Client: I want to understand the surface this binder covers. The target is a bacterial nitroreductase, one of a family of enzymes that reduce nitro compounds, and the binder is an antibody Fv. Here are the sequences we start from.

Target: MNLKELIRSRRTIHQFKDEPVSWDLVEEALELSLWAPNHKLTEPWRYISANPEQRQQLVDLAVDLKKQKESEFSETKEKALRKKLSAPAHWIFLGISKSADPRTFEEDQATMACSVQIISLVLWEKGIGTKWSTGKFSIHPETYKILDISPDEIYLMGVLFIGIPDLIPAPPKKKAPGTFW

Starting binder, heavy and light chains: VH: EVQLQESGPSLVKPSQTLSLTCSVTGDSFGSKTSSWIRKFPGNKLEYMGYIFAFFQNQYHPSLKSRISITRDTSKNQHYLQLSSVTTEDTATYYCANSIRDYWGEGTLVTVSA VL: DIVLTQSPATLSVTPGDSVSLSCRASQSISRALHWYQQKSHESPRLLIKYAKELLSGIPSRFSGSGSGTDFTLSINSVETEDFGMYFCQQKVFIFSTFGGGTKLEIK

Predicted complex (target, then binder):
Amino acid sequence: MNLKELIRSRRTIHQFKDEPVSWDLVEEALELSLWAPNHKLTEPWRYISANPEQRQQLVDLAVDLKKQKESEFSETKEKALRKKLSAPAHWIFLGISKSADPRTFEEDQATMACSVQIISLVLWEKGIGTKWSTGKFSIHPETYKILDISPDEIYLMGVLFIGIPDLIPAPPKKKAPGTFW
Amino acid sequence: EVQLQESGPSLVKPSQTLSLTCSVTGDSFGSKTSSWIRKFPGNKLEYMGYIFAFFQNQYHPSLKSRISITRDTSKNQHYLQLSSVTTEDTATYYCANSIRDYWGEGTLVTVSA
Amino acid sequence: DIVLTQSPATLSVTPGDSVSLSCRASQSISRALHWYQQKSHESPRLLIKYAKELLSGIPSRFSGSGSGTDFTLSINSVETEDFGMYFCQQKVFIFSTFGGGTKLEIK
């Protein structure tokens, strides 16, 4: 698959098969993501994985937060959410080291986004889908505690779910550019 | 090209800390990751742990209380420390980089009274 | 927690024979299995990635097959340089595990 085809075909995956993905493939994608452009070479990327106990605690947190938001959260809905969250083969939390300089902090977030896109394209070429989720549980204060990281040192930008696609969404309708300058 | 070389003592007394260095040459970028594997007498291989750039260190659960893997990117070196060793820790220790498919030559460490 | 069981433990053959080495996983690992060769006094050498992908520079007499729980390393027409230990490795989780090995020895 050439680069243009790869870029055009990549989709965010919302439904994953409960199927293993080799950690080597994730590791390779993470290594390649270090080639993201990084102004002033701050190297701010911080990738955090969850062990099985931590992952269970995070699923519990996600369920609890949904219950707080919804007046009726049935046992059927809870079961479905737990199944959905358990399907991705890997979770990688996305963070950056904190900078006191607001411009550096903003630029560091941009390089993390570039890093995530590199990860997503590298994995997509191998038939592996991703979803960058920024839902409340992925950046919640309790999430920092569960992952054993300090909010004074790391700013979480969400979680990347990685797995084999169960459903590949249809391509979005692209509109013509509105303005050129 | 890329070479990985383990160094450290070949003999360690029980209850002491085993300290090994992995030196990387020929791949300055590859120095950001390291795995440590050991081979016991009887040809059993055990994956000990791994350090990857900007990723939290990951250790095998059976070793988590005794192991530390660190690095110094300015020296292109990775370090293994294993505390409170016993004769059961006698093995050939390898550093490796699975992304680049490189293994060091290995170093035999004997733990004996 | 994934156990890899290699069989046989020892395989004695004459150069020119064709052989198959087995690796069985305790749960499905899809194609996340690698094969290594280790000769006496040498470091492990990666032969095959992802169950079937032969690395550059590895002789074509080596091949891999399988997915899920059952995997095979095949050597067509064993050469004297092929004798040594063979290990499978799973890489589904960050903490990989190795099989117990198969010793390929001259009859």

Consultant: The binder covers a helix running from Trp23 to Leu34 and a neighbouring strand from Trp45 to Ser49, with the loop at Pro20 to Ser22 along one edge. The patch mixes greasy side chains (Trp23, Leu30, Leu34, Trp45, Tyr47) with acids (Asp24, Glu27, Glu31, Glu43). The heavy chain lies over the helix and strand, while the light chain holds the Pro20 to Leu25 end. I mark binder residues H: or L:, numbered straight along each chain; target residues carry no prefix. Structures and outcomes here are all computed, not measured, so real binding may differ.

Each mutant is compared with the parent, the best design so far, and replaces it only if predicted to be better.

Client: Suppose tyrosine H:50 to lysine and tyrosine L:50 to lysine were both present. Would this binder become a poorer binder of the target?

Consultant: Yes, a poorer one, by prediction. Both positions are in second CDR loops. H:Tyr50 hydrogen-bonds to Glu27 and packs against it; lysine replaces that with a salt bridge. L:Tyr50 rests on Ser22, Asp24 and Leu25, and its lysine only grazes Leu25. The likely cost is lost aromatic surface, though the two changes can't be separated. The parent stays.

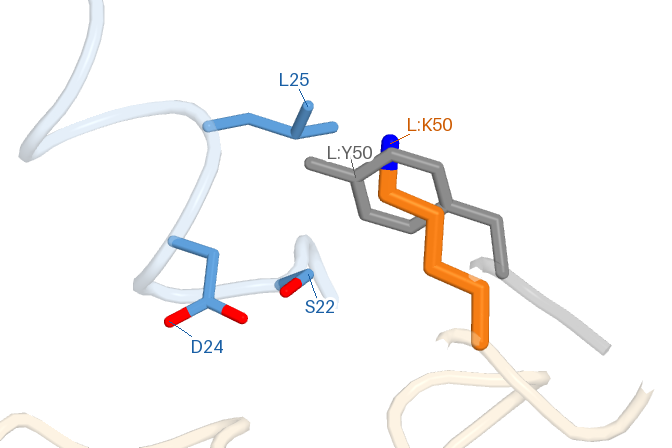
Tyrosine L:50 to lysine, near target residues Ser22, Asp24 and Leu25 (old side chain gray, new one orange, target blue). The close-ups each come from a single predicted structure, whose polar contacts are dashed; the text goes by what most predictions agree on, which may be fewer bonds.

Client: What do serine H:98 to arginine and isoleucine H:99 to leucine, together, do to the strength of the complex?

Consultant: They are predicted to weaken it. Both sit in CDR-H3, over the helix. H:Ser98 hydrogen-bonds to Glu27, and arginine makes a salt bridge there instead. Leucine at H:99 keeps isoleucine's packing on Glu27 and Glu31. On paper that looks like a fair trade, and the contacts don't really explain the decline. One loss appears elsewhere: L:His34 gives up its hydrogen bond to Asp24. The parent is unchanged.

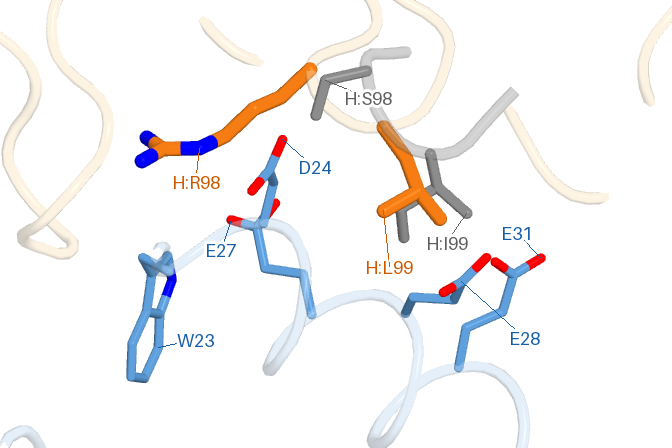
Serine H:98 to arginine and isoleucine H:99 to leucine, facing target residues Trp23, Asp24, Glu27 and Glu31.

Client: Is the pair tyrosine H:50 to threonine and serine L:30 to aspartate likely to be harmful to binding?

Consultant: Yes, likely harmful, and by a large margin. H:Tyr50 loses its hydrogen bond and packing at Glu27, and L:Ser30, in CDR-L1, loses its packing on Pro20. The model can't place either new side chain with confidence, so what they do instead is unclear. Threonine is probably too small to replace the tyrosine ring, but the pair can't be divided. The parent stays.

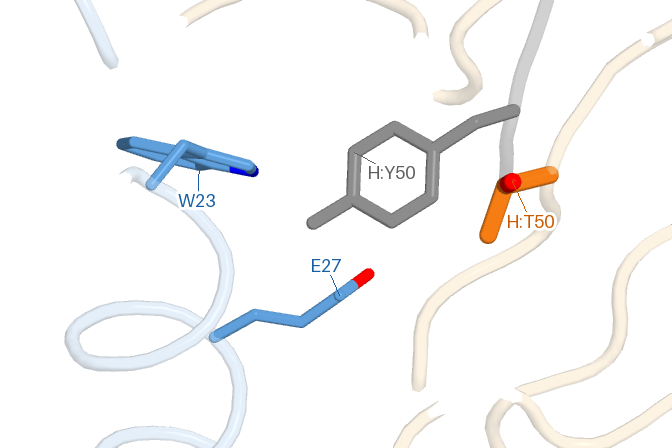
Tyrosine H:50 to threonine, beside target residues Trp23 and Glu27.

Client: What happens to binding in the mutant with phenylalanine H:52 to leucine and alanine L:32 to isoleucine?

Consultant: It likely stays put. H:Phe52, in CDR-H2, packs on Leu30 and Glu31; leucine keeps Leu30 only. L:Ala32, in CDR-L1, touches Ser22, and the larger isoleucine also reaches Pro20 and Val21. Against that, H:Lys32 loses its salt bridge with Glu43, and L:Tyr50 loses its packing on Asp24 and Leu25. Gains and losses may roughly cancel. With no improvement, the parent remains.

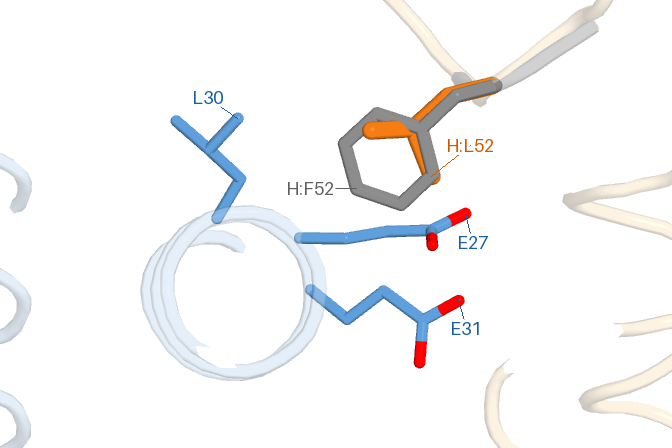
Phenylalanine H:52 to leucine, near target residues Glu27, Leu30 and Glu31.

Client: Should I expect phenylalanine H:55 to leucine plus isoleucine H:99 to arginine to boost binding?

Consultant: Yes, a boost is likely. H:Phe55, in CDR-H2, packs on Trp23, Leu30, Tyr47 and Ser49, whereas leucine keeps only Tyr47. At H:99, packing on Glu27 and Glu31 gives way to a salt bridge between arginine and Glu31. H:Arg100, which held Glu31, now pairs with Asp24. A second positive charge plausibly suits this acidic helix, but the changes came together, so neither earns the credit alone. Both carry forward into the new parent.

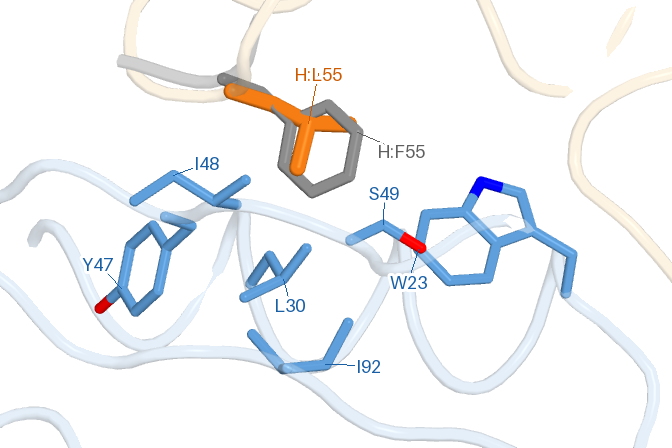
Phenylalanine H:55 to leucine, near target residues Trp23, Leu30, Tyr47, Ile48 and Ser49.

Client: Is the effect of phenylalanine H:52 to asparagine with phenylalanine H:54 to glycine on affinity positive, negative, or null?

Consultant: Negative, and strongly so, by prediction. H:Phe54 packs on Leu34, Glu43 and Trp45; glycine keeps just the backbone hydrogen bond with Tyr47. Asparagine at H:52 no longer packs on Leu30 and only brushes Glu27 and Glu31. Taking two aromatic rings off a greasy stretch probably explains the fall, though not how it divides between them. The parent from the last step stays.

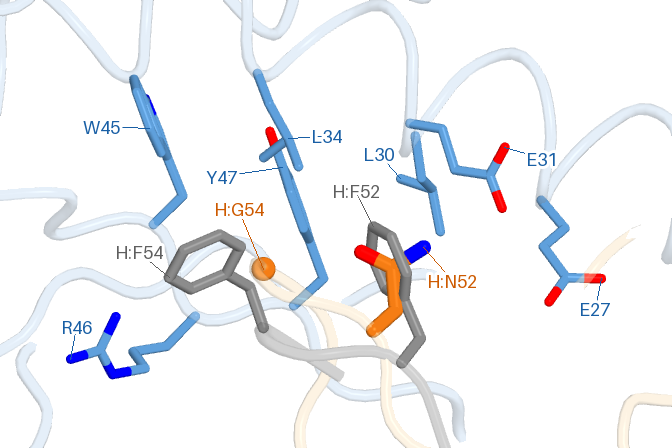
Phenylalanine H:52 to asparagine and phenylalanine H:54 to glycine, over target residues Leu30, Glu31, Leu34, Trp45 and Tyr47.

Client: Suppose threonine H:33 to aspartate and tyrosine H:50 to asparagine were present. Would this binder become a poorer binder?

Consultant: Yes, a poorer one is predicted. H:Thr33, in CDR-H1, has no steady contact with the target, but aspartate puts a negative charge close to Glu27 and Glu31. Asparagine at H:50 loses tyrosine's contacts with Glu27. H:Phe29 and H:Lys32 also lose theirs, while H:Leu55 gains packing on Trp23 and Ile48. Repulsion between like charges is a reasonable suspect, but the H:50 change may share the blame. The parent stands.

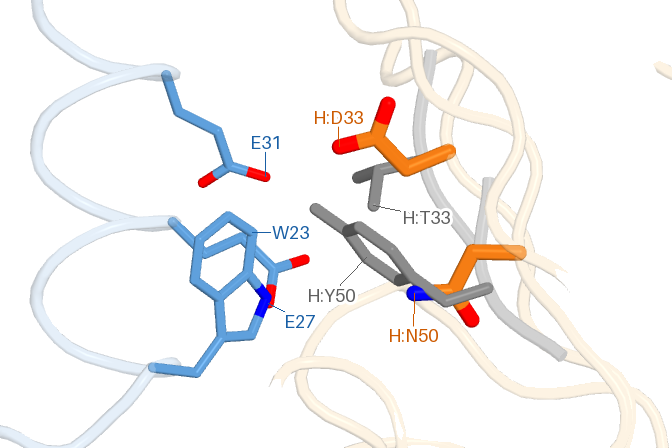
Threonine H:33 to aspartate and tyrosine H:50 to asparagine, near target residues Trp23, Glu27 and Glu31.

Client: What do phenylalanine H:29 to serine and lysine L:91 to proline do to the strength of the complex?

Consultant: They are expected to weaken it. H:Phe29, in CDR-H1, packs on Glu31 and Leu34, and serine makes no steady contact. L:Lys91, in CDR-L3, forms salt bridges with Asp24 and Glu27 in the parent; proline can't, though it keeps the backbone hydrogen bond with Trp23 and packing on Asp24. Losing the positive charge probably matters, but this pair alone can't show how much. The parent is kept.

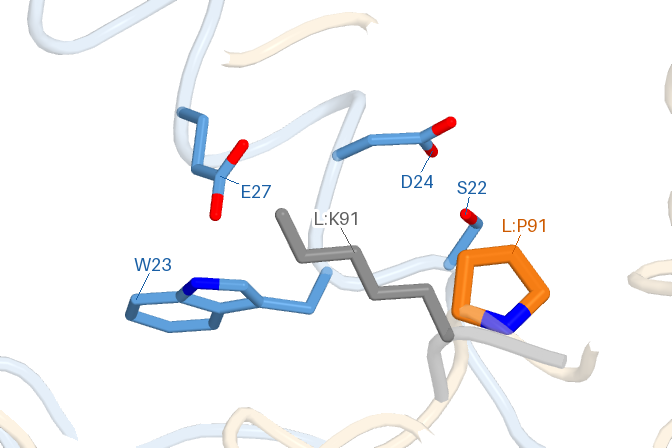
Lysine L:91 to proline, near target residues Ser22, Trp23, Asp24 and Glu27.

Client: Is phenylalanine L:93 to valine likely to be harmful to binding?

Consultant: No, likely neutral. This CDR-L3 side chain only skims Trp23, and so does valine. With so little contact to begin with, a smaller side chain probably has little to lose. The parent stays as it is.

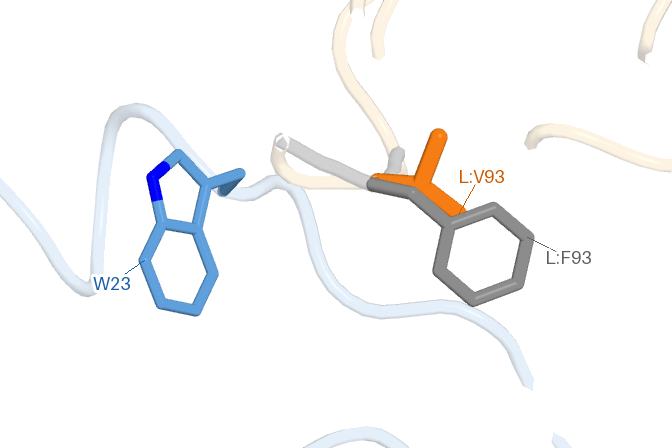
Phenylalanine L:93 to valine, beside target residue Trp23.

Client: What happens to binding in the mutant with phenylalanine H:29 to leucine and serine L:30 to glycine?

Consultant: It likely stays put. Leucine at H:29 still packs on Glu31 but no longer on Leu34, and glycine at L:30 hardly meets Pro20. Leucine is still greasy and fairly bulky, which may be enough at H:29. The parent is retained.

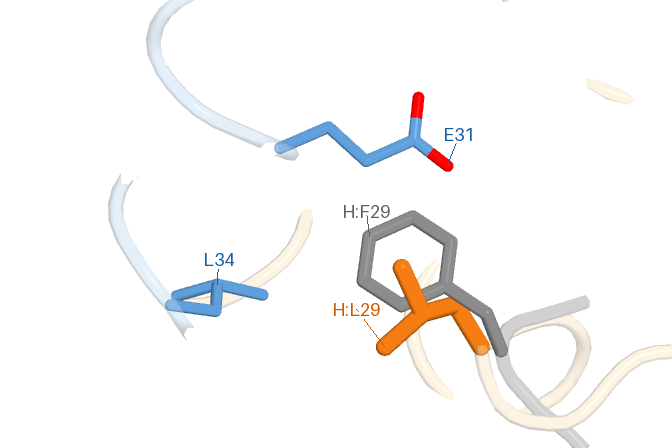
Phenylalanine H:29 to leucine, near target residues Glu31 and Leu34.

Client: Should I expect glutamine H:56 to asparagine to boost binding?

Consultant: Yes, a boost is likely, and this change stands alone. In CDR-H2, both residues share a backbone hydrogen bond with Tyr47 and pack on Ile48. Asparagine's side chain adds a hydrogen bond to the backbone of Ser49, which plausibly accounts for the gain. Elsewhere, H:Lys32 picks up packing on Leu34 and H:Phe52 loses Glu31. Asparagine H:56 joins leucine H:55 and arginine H:99 in the new parent.

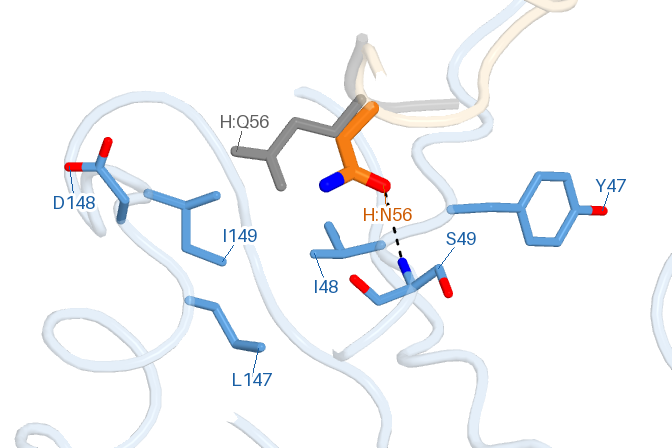
Glutamine H:56 to asparagine, near target residues Tyr47, Ile48 and Ser49.

Client: Is the effect of lysine L:91 to proline on affinity, now by itself, positive, negative, or null?

Consultant: Negative, by prediction. Again proline keeps the backbone bond with Trp23 and packing on Asp24, but loses the salt bridges with Asp24 and Glu27. With no partner change to blame, the missing positive charge is the likeliest reason. New contacts from H:Phe52 and H:Ser98 to Glu31 don't make up for it. The parent holds.

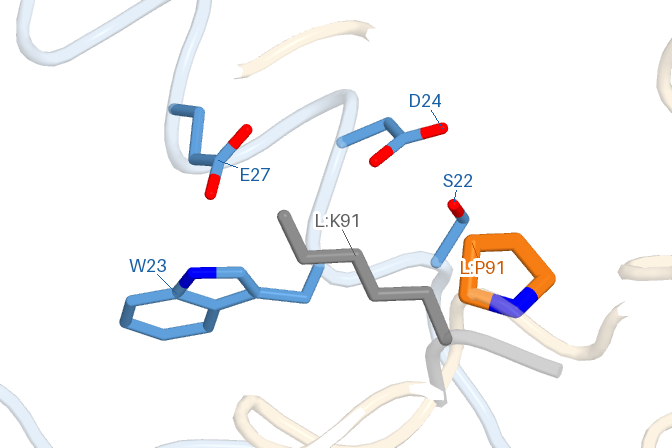
Lysine L:91 to proline in the newer parent, with target residues Ser22, Trp23, Asp24 and Glu27.

Client: Suppose tyrosine H:50 to histidine and phenylalanine H:54 to tryptophan were present. Would this binder become a poorer binder?

Consultant: No, about as good as before, by prediction. H:Tyr50 now hydrogen-bonds to Trp23 as well as Glu27, and histidine makes no steady contact. Tryptophan at H:54 keeps Leu34 and the backbone bond with Tyr47, gives up Glu43 and Trp45, and adds packing on Glu31 and Tyr47. The large ring may offset what histidine loses, but the pair can't prove it. The parent stays.

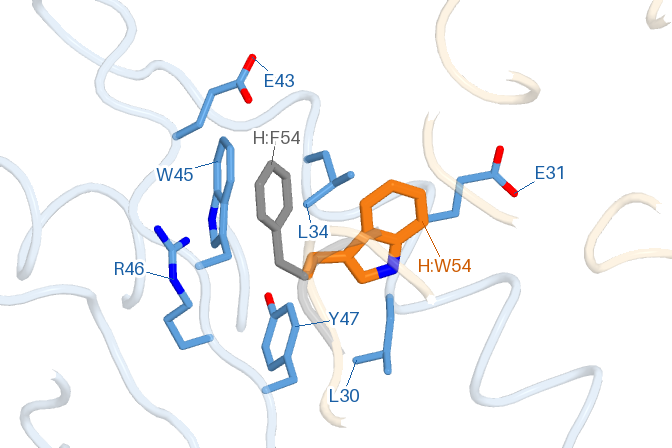
Phenylalanine H:54 to tryptophan, near target residues Glu31, Leu34, Glu43, Trp45 and Tyr47.

Client: What do arginine H:99 to asparagine and alanine L:32 to histidine do to the strength of the complex?

Consultant: They are predicted to weaken it. Uncharged asparagine loses the salt bridge with Glu31 and merely grazes Asp24 and Glu27. Histidine at L:32 broadens the packing to Pro20, Val21 and Ser22. Meanwhile H:Arg100 and L:His34 both let go of Asp24. Lost charge pairing is the likelier cause, though the two changes remain tied together. The parent is not replaced.

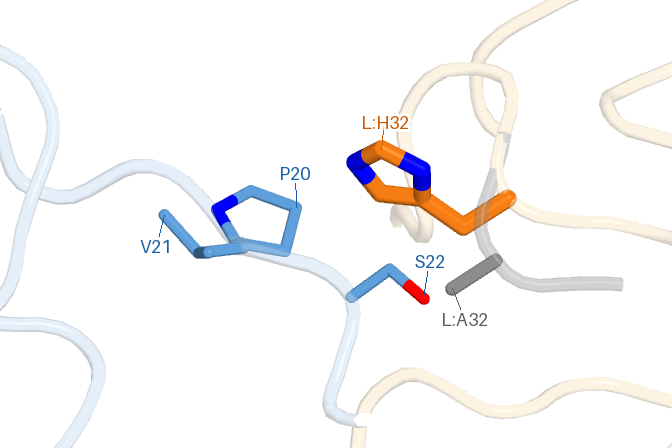
Alanine L:32 to histidine, near target residues Pro20, Val21 and Ser22.

Client: Which design does that leave on top?

Consultant: The parent with leucine H:55, arginine H:99 and asparagine H:56, predicted to be far better than the starting binder.

Final binder, heavy and light chains: VH: EVQLQESGPSLVKPSQTLSLTCSVTGDSFGSKTSSWIRKFPGNKLEYMGYIFAFLNNQYHPSLKSRISITRDTSKNQHYLQLSSVTTEDTATYYCANSRRDYWGEGTLVTVSA VL: DIVLTQSPATLSVTPGDSVSLSCRASQSISRALHWYQQKSHESPRLLIKYAKELLSGIPSRFSGSGSGTDFTLSINSVETEDFGMYFCQQKVFIFSTFGGGTKLEIK

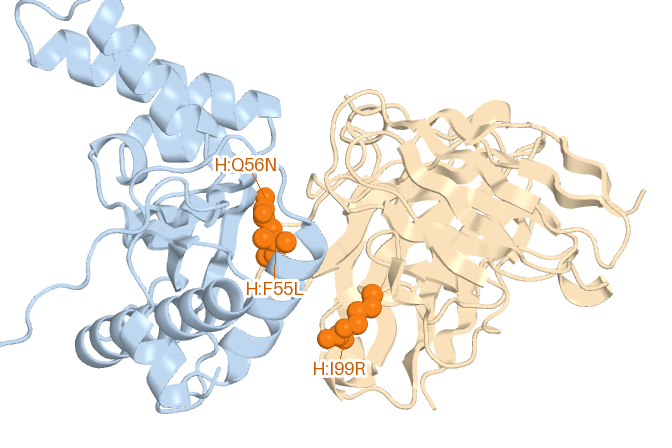
The whole final complex, with the target pale blue, the binder pale orange and the side chains that differ from the start as orange spheres.

Client: So what does this target want from a binder?

Consultant: The predictions favor positive charge facing the acidic helix. Lysine at L:91 has the clearest support, since replacing it alone is costly. Arginine at H:99 looks useful too, but was only tested alongside other changes. A negative charge at H:33 is best avoided.

Over Leu30, Leu34 and Trp45, they favor bulky greasy side chains at H:52 and H:54. Leucine seems tolerable at H:52 and tryptophan at H:54, while asparagine and glycine there, together, are badly received. H:55 can be leucine, at least beside arginine H:99.

At H:56, asparagine is favored for its extra bond to the strand's backbone. Tyrosine is the safer choice at H:50: lysine, threonine and asparagine all appeared in weaker mutants, and histidine held level only alongside tryptophan H:54. L:93 seems free to vary, at least to valine. Where changes came in pairs, treat the lesson as a lead to test one change at a time.